Fitting a nanobody to an acidic surface on a PadR family regulator

This site on a PadR family transcriptional regulator from Chloroflexota poses a mixed chemical problem. Carboxylates, amides and exposed backbone lie beside small nonpolar patches, and a binder must compensate every polar group it takes out of water. All structures and effects described here are computed, and none comes from a binding measurement.

Target sequence: MSLEHAILGFLNYEPMTGYELKKMIDVSINHFWPAVQSQIYKTLFRMEADGWLSVETISQETRPPRKVYTITLKGQNEFLGWLETPQPHSETRIAWLIQLFFAGQMTDEKILTNLRTLLAGYQQRLQAFTEIPDDNREKMKEDDPRDQFFWMLTADFGVAQTIGQVQWLTKVIHAIENHNYTLPTLGKFSK

Starting nanobody: QVQLVESVGGLVQPGDSLRLSCAASGPTRRFYGMAWFRQVPGKEREFVSHIWRNGITHYADSVEGRFTISRDSAKRTVYLQMNTLAPEDTAAYYCAATTRATGVADFEDRYDSWGQGTLVTVSS

Predicted complex (target, then binder):
């Protein structure tokens, strides 16, 4: 459901190809709403059938024709109505927390192997957030400042969440390494 | 804000051609689309033509086949080539642009920048 609304949101600025939509998703919302190319094209097909998009095939002299998608009035009304509708809390399903919940049934060596792999992944994600090229920052100055604020808020949320995960995991790993199984008050590993 | 300035219009005869231009000045801002609207005194402003940043165009039924919108991407300038002009085309012509998400091209409330207008008169 939300992939359709992300696509409508991008197309509300201007018409785009499926390739251009994939590029936009990869550099913007992928960290909280990942989508692969096949999902995007399947979704575009359904959205056109629902009348939310129109498609124009543009012929090219030396290349295959390109499909360009344009938001319709119906699609815009759907998107703007969705933006105004409060969304419920996201359902959270975190498999490694199930593993951690029952980790008393595992050896510390196996627990630590899993947690260290997870920590390395979050550290890499945090590094990726901080490596935005300077050229992209200069081009963003041509965009509406209010739009830029909201776009960057979702990236800032990703940074804040990832920092918290790195810090929490580091403290948990340290406790397990030292065989410290005394559980203090809740929130102890968040500080 | 960005300012849009239309070229001088004119007085022409039926069947004549006229080319309007509209150039943006002021802060550099990304334009997702540019458009022409027109207004006959005492009537609602009506859509004429629109061009997206990627070059895709749209026309009102009343002008399709006779009018051509084009742009110079380097100059943030839009043109309206008006051929086979008729007395019904007499109006004030307005250039418009959008710098924000507005989606649908042919409603005037979707544009956040407007020119002052230029008069085109086709004698009857």
């Amino acid at each position: 459901m939300s992939l359709e609304h992300a696509i409508l949101g991008f197309l509300n600025y201007e018409p785009m190809t499926g390739y251009e939509l994939k590029k936009m998703i990869d550099v913007s919302i992928n960290h909280f709403w990942p989508a692969v190319q096949s999902q995007i094209y399947k979704t575009l097909f359904r959205m056109e059938a629902d009348g939310w998009l129109s498609v124009e095939t543009i012929s090219q002299e030396t290349r295959p024709p390109r499909k360009v998608y344009t938001i319709t009035l119906k699609g815009q009304n759907e998107f703007l109505g969705w933006l105004e509708t409060p969304q419920p809390h996201s359902e959270t399903r975190i498999a490694w927390l199930i593993q951690l919940f029952f980790a008393g049934q595992m050896t510390d060596e196996k627990i630590l192997t899993n947690l260290r792999t997870l920590l390395a992944g979050y550290q890499q994600r945090l590094q990726a957030f901080t490596e935005i090229p300077d050229d992209n920052r200069e081009k963003m100055k041509e965009d509406d400042p209010r739009d830029q604020f909201f776009w960057m808020l979702t990236a800032d949320f990703g940074v804040a969440q990832t920092i918290g995960q790195v810090q929490w995991l580091t403290k948990v790993i340290h406790a397990i390494e030292n065989h410290n199984y005394t559980l203090p008050t809740l929130g102890k590993f968040s500080k | 804000q960005v300012q849009l300035v239309e070229s001088v219009g004119g007085l022409v005869q039926p069947g004549d051609s006229l080319r309007l231009s509209c150039a943006a000045s002021g802060p550099t801002r990304r334009f997702y689309g540019m458009a022409w609207f027109r207004q006959v005194p005492g009537k609602e402003r009506e859509f004429v033509s629109h061009i997206w940043r990627n070059g895709i165009t749209h026309y009102a039924d009343s002008v399709e086949g006779r009018f051509t919108i084009s742009r110079d991407s380097a100059k943030r300038t839009v043109y309206l080539q008006m051929n086979t002009l008729a007395p019904e085309d007499t109006a004030a012509y307005y250039c418009a642009a959008t710098t924000r998400a507005t989606g649908v091209a042919d409603f005037e409330d979707r544009y956040d920048s407007w020119g002052q207008g230029t008069l085109v008169t086709v004698s009857s």

Numbering runs sequentially along each chain, not by an antibody scheme. The target offers an acidic stretch from E142 to D144, a helix end and loop from N12 to P15, strand residues I58 and V68, and helical L73 and Q76. Every mutation is in the nanobody, and each round is compared with the template, the best design so far.

Q: Round 1 makes N54F and A101K. N54 in CDR2 grazes target P15 and V68, while A101 in CDR3 rests on target N12 and Y13. What happens?

A: Predicted affinity decreases sharply, and no reliable binding geometry emerges. Either larger side chain could crowd the interface, but their effects cannot be separated.

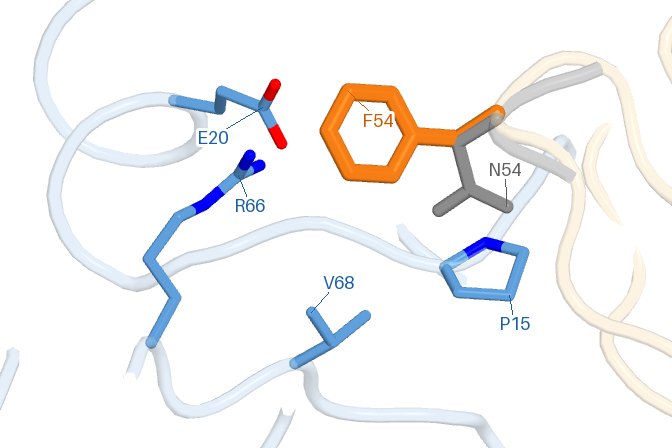
N54F overlaid on the template's pose near target P15, E20, R66 and V68, with the old side chain gray, the new one orange and target residues blue. The close-ups each come from a single predicted structure, whose polar contacts are dashed; the text follows the consensus of the predictions, so the two can differ.

Q: Round 2 combines Y32I, N54Y and A101W. Y32 in CDR1 lies against target Y13 and E14, N54 skims P15 and V68, and A101 meets N12 and Y13. How does this fare?

A: There is a large decrease in predicted affinity, with the placement uncertain. Removing one aromatic ring and adding others may spoil the fit in several places.

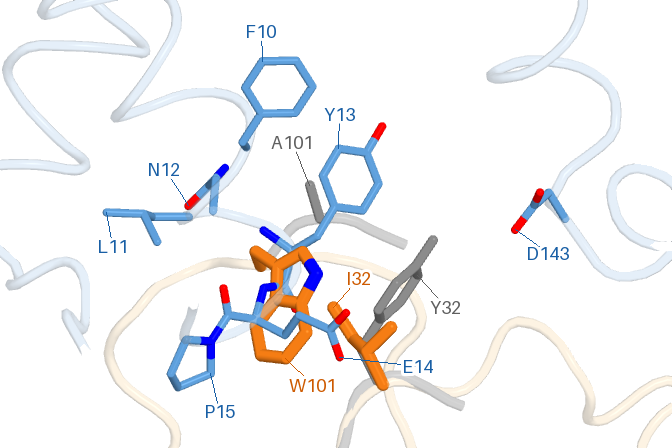
A101W and Y32I overlaid on the template's pose near target N12, Y13, E14 and P15.

Q: Round 3 makes R30E and W52Y. R30 in CDR1 forms a salt bridge with target D143, packs on E142 and hydrogen-bonds to the K139 and E142 backbones. W52 in CDR2 covers target E14 and P15. What follows?

A: Predicted affinity decreases. Y52 keeps the tryptophan's partners, but E30 only brushes E142, and neighboring T28 loses its packing there. New bonds elsewhere, including a salt bridge from binder R53 to target D143, do not compensate. Placing a carboxylate beside an acidic stretch is the likelier cause, though it is not isolated.

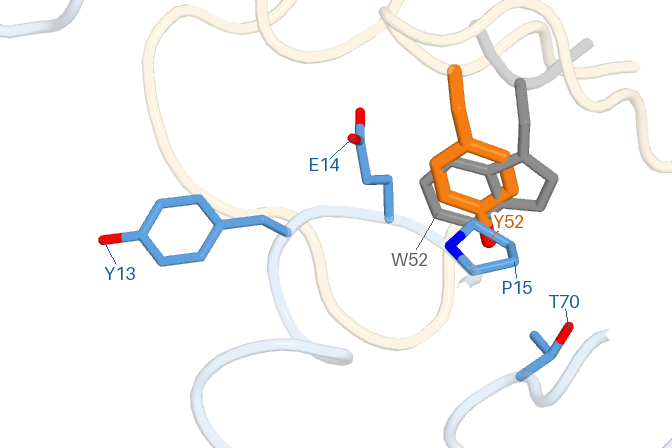
W52Y beside target Y13, E14, P15 and T70.

Q: Round 4 brings Y32M, T99R and R100Y. Y32 contacts target Y13 and E14. In CDR3, T99 lightly touches target D144 and R100 leans on it. What is the effect?

A: Predicted affinity decreases greatly, leaving no dependable pose. Shifting the arginine along the loop preserves net charge, so shape or charge placement may be at fault.

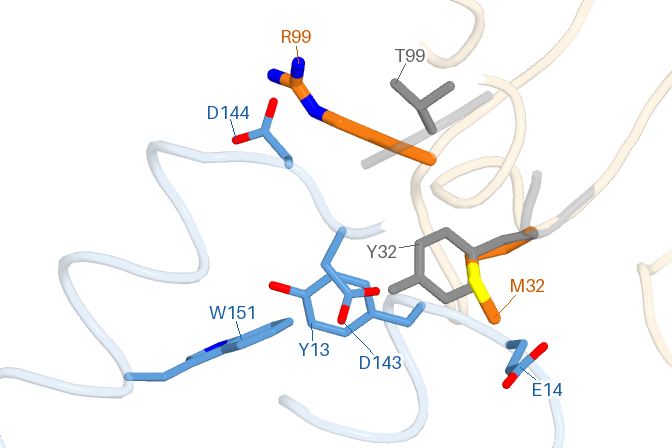
Y32M and T99R overlaid on the template's pose near target Y13, E14, D143 and D144.

Q: Round 5 pairs W52H with A101N. W52 sits on target E14 and P15, and A101 on N12 and Y13. How do these polar replacements do?

A: The result is a decrease in predicted affinity, and the binding mode is unresolved. Histidine offers proline less surface, while asparagine needs more room than alanine, so either could contribute.

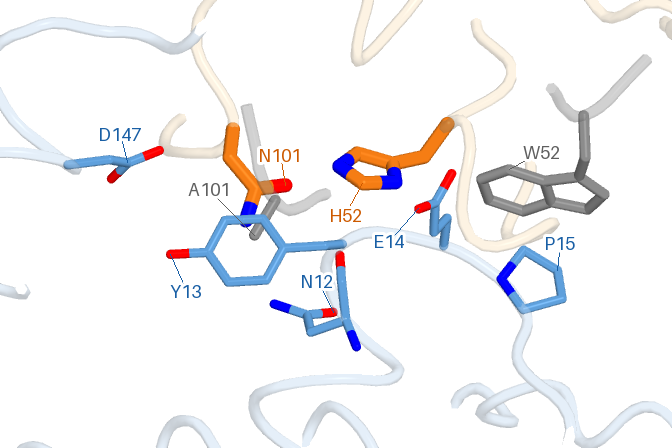
A101N and W52H near target N12, Y13, E14 and P15.

Q: Round 6 tries R30Y and A101I. R30 engages target K139, E142 and D143, and A101 contacts N12 and Y13. Which way does the prediction move?

A: Predicted affinity decreases steeply, without a credible pose. Tyrosine cannot form arginine's salt bridge. Every enlargement at 101 so far has accompanied a loss, suggesting limited space, although none has been tested alone.

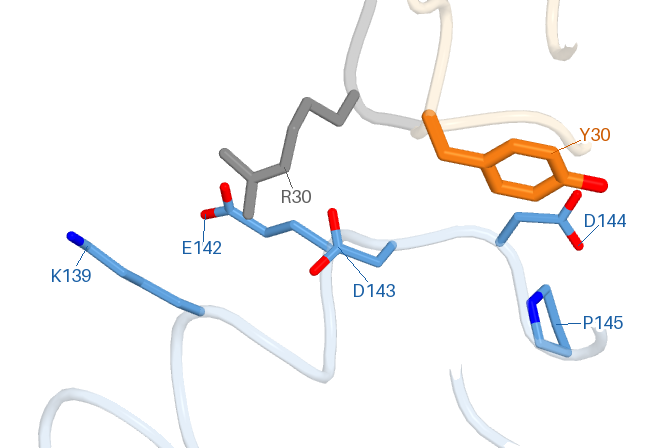
R30Y beside target K139, E142, D143 and D144.

Q: Round 7 makes only G103P. This CDR3 glycine hydrogen-bonds through its backbone to target N12. What does proline do here?

A: It causes a large decrease in predicted affinity, and the complex cannot be placed with confidence. Proline lacks a backbone NH and restricts the chain's angles, which probably disrupts the loop's approach to N12.

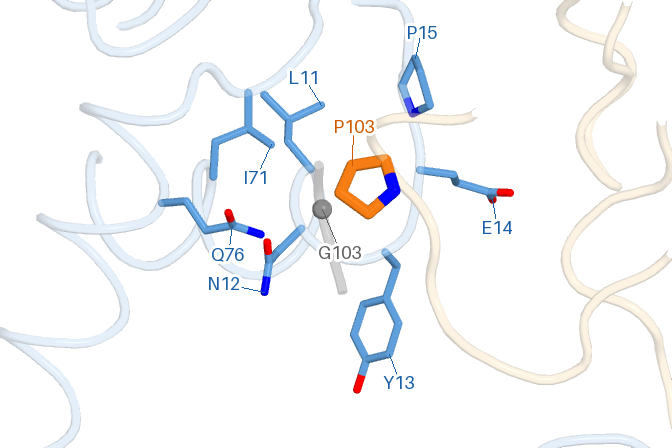
G103P near target N12, Y13, E14 and Q76.

Q: Round 8 combines A101G, T102G and V104I in CDR3. A101 rests on target N12 and Y13, the T102 backbone bonds to N12 and Q76, and V104 contacts L73 and Q76. What results?

A: Predicted affinity increases, and all three mutations enter the template. G101 only grazes its partners, G102 keeps the backbone bonds, and I104 packs where valine did. Those bonds need no threonine side chain. Glycines may let the loop settle more comfortably, or isoleucine may fill space better, but the gain belongs to the set.

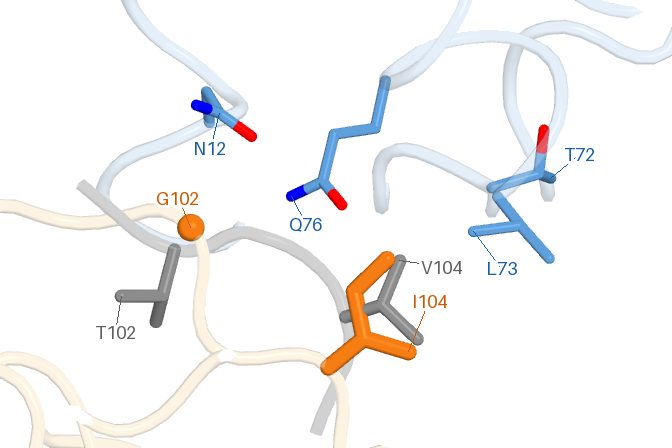
V104I and T102G near target N12, T72, L73 and Q76.

Q: Round 9 makes Y32S and R53D. Y32 lies on target Y13 and E14, and R53 in CDR2 forms a salt bridge with E14. What is the outcome?

A: A steep decrease in predicted affinity follows, with no trustworthy pose. Serine removes a packing surface and aspartate would face a like charge, so both plausibly weaken the hold around E14.

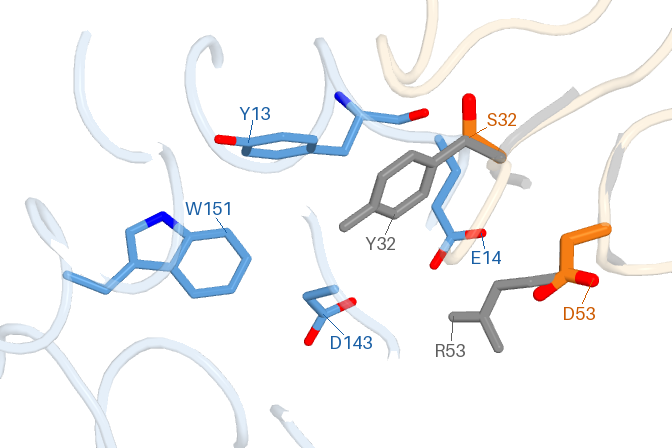
Y32S and R53D overlaid on the template's pose near target Y13, E14 and D143.

Q: Round 10 tests G102F alone. The G102 backbone bonds to target N12 and Q76. What does a ring here change?

A: Predicted affinity decreases sharply, and the binding geometry becomes uncertain. Glycine and threonine both support the backbone bonds, so phenylalanine is probably too bulky for this turn.

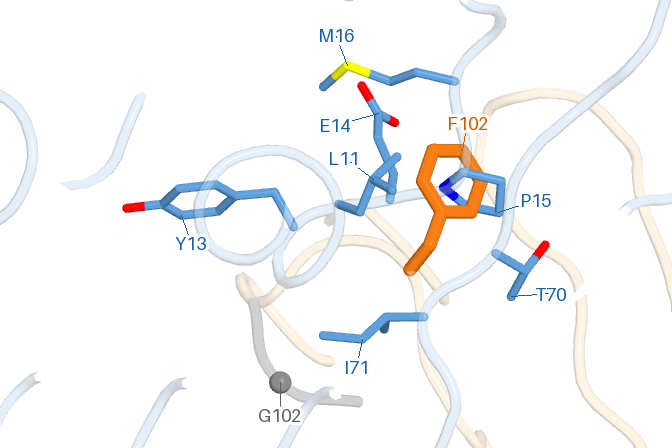
G102F overlaid on the template's pose near target L11, Y13, P15 and I71.

Q: Round 11 pairs R30G with N54S. R30 holds target K139, E142 and D143, whereas N54 has only glancing contact with P15 and V68. How do the smaller residues fare?

A: They bring a large decrease in predicted affinity and no settled pose. R30 has much more to lose, making it the stronger suspect, although N54S cannot be cleared.

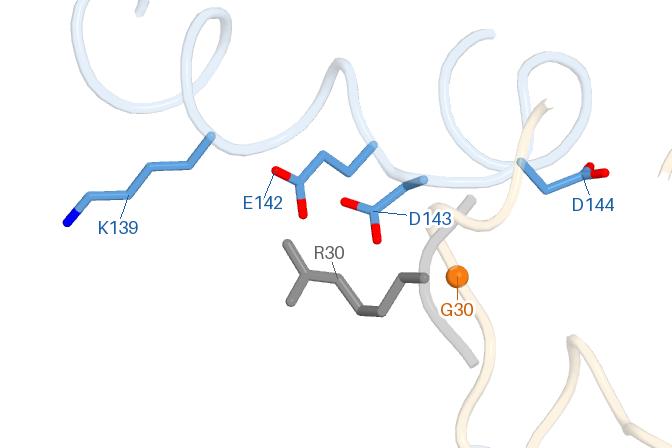
R30G overlaid on the template's pose near target K139, E142, D143 and D144.

Q: Round 12 makes F107M in CDR3, where the phenylalanine rests on target L73. What happens?

A: Predicted affinity increases, so M107 is carried forward. Methionine still contacts L73, and binder R30 gains a salt bridge with target E142. A flexible nonpolar chain may adapt to leucine better than a rigid ring, allowing a small shift across the interface.

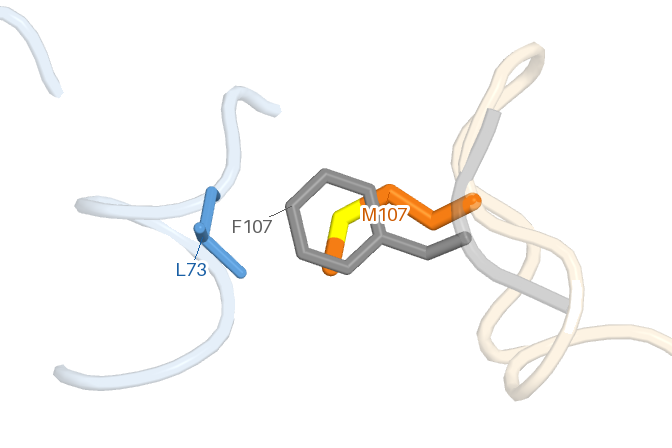
F107M beside target L73.

Q: Round 13 makes G33V in CDR1 and T98A in CDR3. Neither original residue touches the target consistently. What is the effect?

A: An increase in predicted affinity puts both into the template. The new residues also make no steady target contact, yet the interface rearranges. The backbone bond to target Q76 passes from binder G102 to G103, and binder R110 bonds to the target Y13 backbone. The R30 salt bridge to E142 and the M107 contact with L73 disappear. Altered support for the loops is a possible explanation.

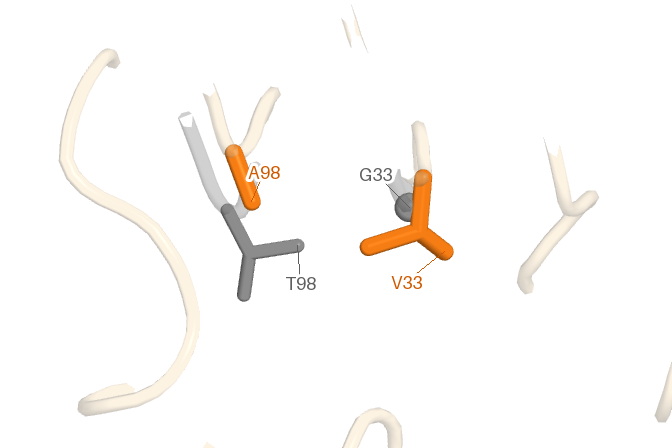
G33V and T98A, with no target residue near enough to be drawn.

Q: Round 14 makes R29K and R30Q in CDR1. R29 now only skims target K141 to P145, while R30 bonds to K139, E142 and D143. What follows?

A: Predicted affinity decreases greatly. K29 packs against E142 and binder I104 regains contact with target L73, but Q30 barely reaches E142 and T28 loses its contact there. As with the other replacements at 30, losing arginine's reach and charge is a likely cause, though a second mutation again clouds the answer.

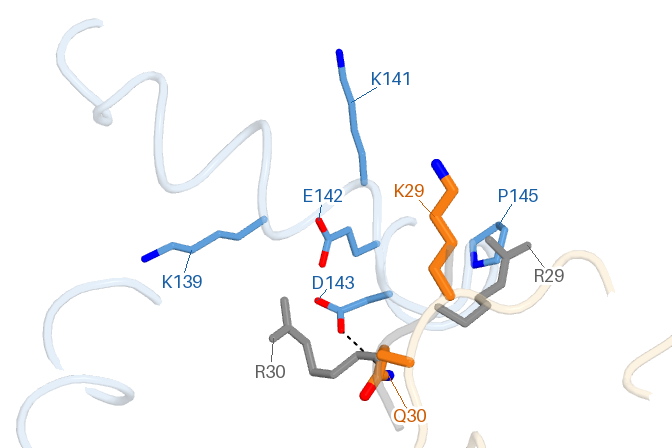
R30Q and R29K near target K139, K141, E142 and D143.

Q: Round 15 restores starting residues through G101A, G102T and M107F. G101 grazes target N12 and Y13, G102 bonds to the N12 backbone, and M107 has no steady partner. How does this compare?

A: The decrease in predicted affinity is large. A101 packs on Y13, T102 bonds to N12 and Q76, and F107 meets L73, while the bonds from G103 to Q76 and from R110 to Y13 are lost. With so much contact restored, the contacts do not readily explain the drop. The loop may be strained.

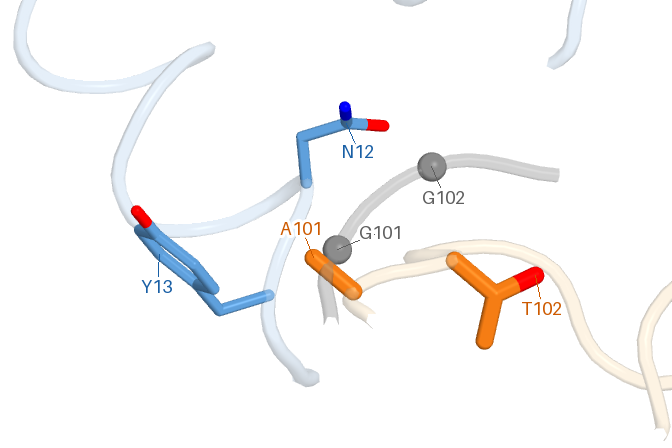
G102T and G101A beside target N12 and Y13.

Q: Round 16 tests R53L alone, at the arginine that pairs with target E14. What changes?

A: Predicted affinity decreases. L53 scarcely touches E14, and renewed packing of binder I104 on target L73 does not make up for it. Leucine cannot complement a carboxylate, so the lost salt bridge is the probable reason.

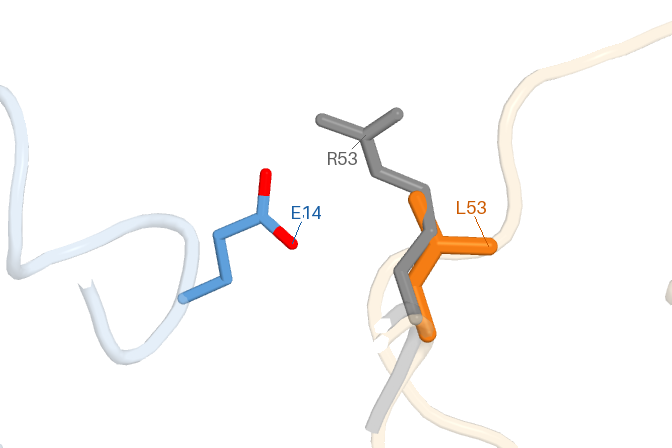
R53L beside target E14.

Q: Round 17 makes Y32L, where tyrosine spans target Y13 and E14. How does leucine do?

A: Predicted affinity shows a large decrease. L32 keeps Y13 but loses E14, suggesting that hydrophobicity alone cannot replace the ring's length and flat face.

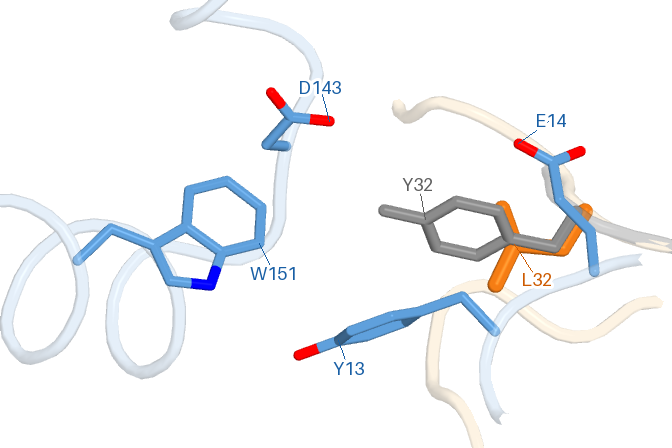
Y32L near target Y13, E14, D143 and W151.

Q: Round 18 makes Y32N at the same contact with target Y13 and E14. How does asparagine do?

A: Here too predicted affinity decreases sharply, and no convincing pose remains. A short amide probably cannot cover both partners, consistent with the losses that accompany isoleucine, methionine, serine and leucine.

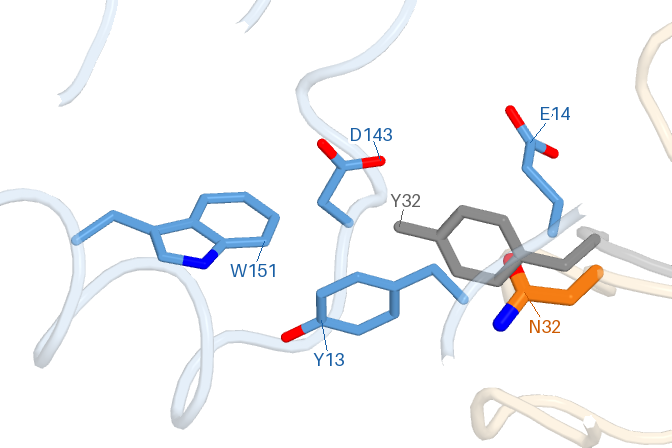
Y32N near target Y13, E14, D143 and W151.

The best design is the template from round 13, carrying G33V, T98A, A101G, T102G, V104I and F107M. Its predicted affinity is far above that of the start, and its interface is modelled with confidence.

Final nanobody: QVQLVESVGGLVQPGDSLRLSCAASGPTRRFYVMAWFRQVPGKEREFVSHIWRNGITHYADSVEGRFTISRDSAKRTVYLQMNTLAPEDTAAYYCAAATRGGGIADMEDRYDSWGQGTLVTVSS

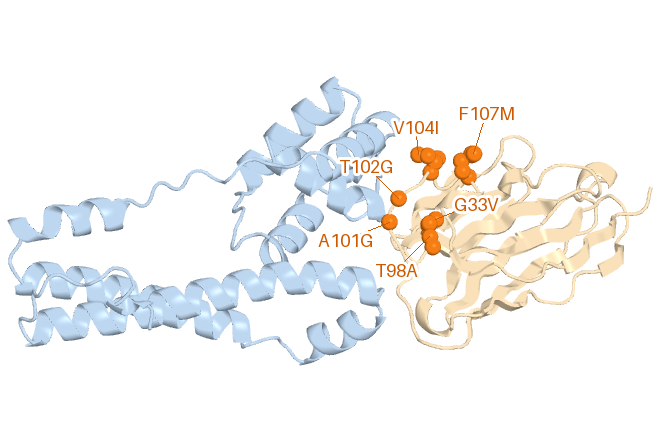
The final complex, with the target pale blue, the binder pale orange and side chains that differ from the start as orange spheres.

The predictions favor a binder that meets this target's acids with arginine: R30 at E142 and D143, R53 at E14, and, on weaker evidence, R100 against D144. They favor aromatic cover for target Y13 to P15, most clearly from Y32, with W52 alongside. Binder T28 on target E142 and I56 on I58 and V68 add packing that these rounds leave untested.

In CDR3, the predictions favor glycines at 101 to 103, with backbone bonds to target N12 and Q76, while R110 reaches the Y13 backbone. Methionine is preferred to phenylalanine at 107, I104 is supported only as part of a set, and V33 with A98 appears to help indirectly. The changes to avoid are bulk at 101 or 102, proline at 103, loss of the ring at 32, and neutral or acidic replacements for the arginines at 30 and 53.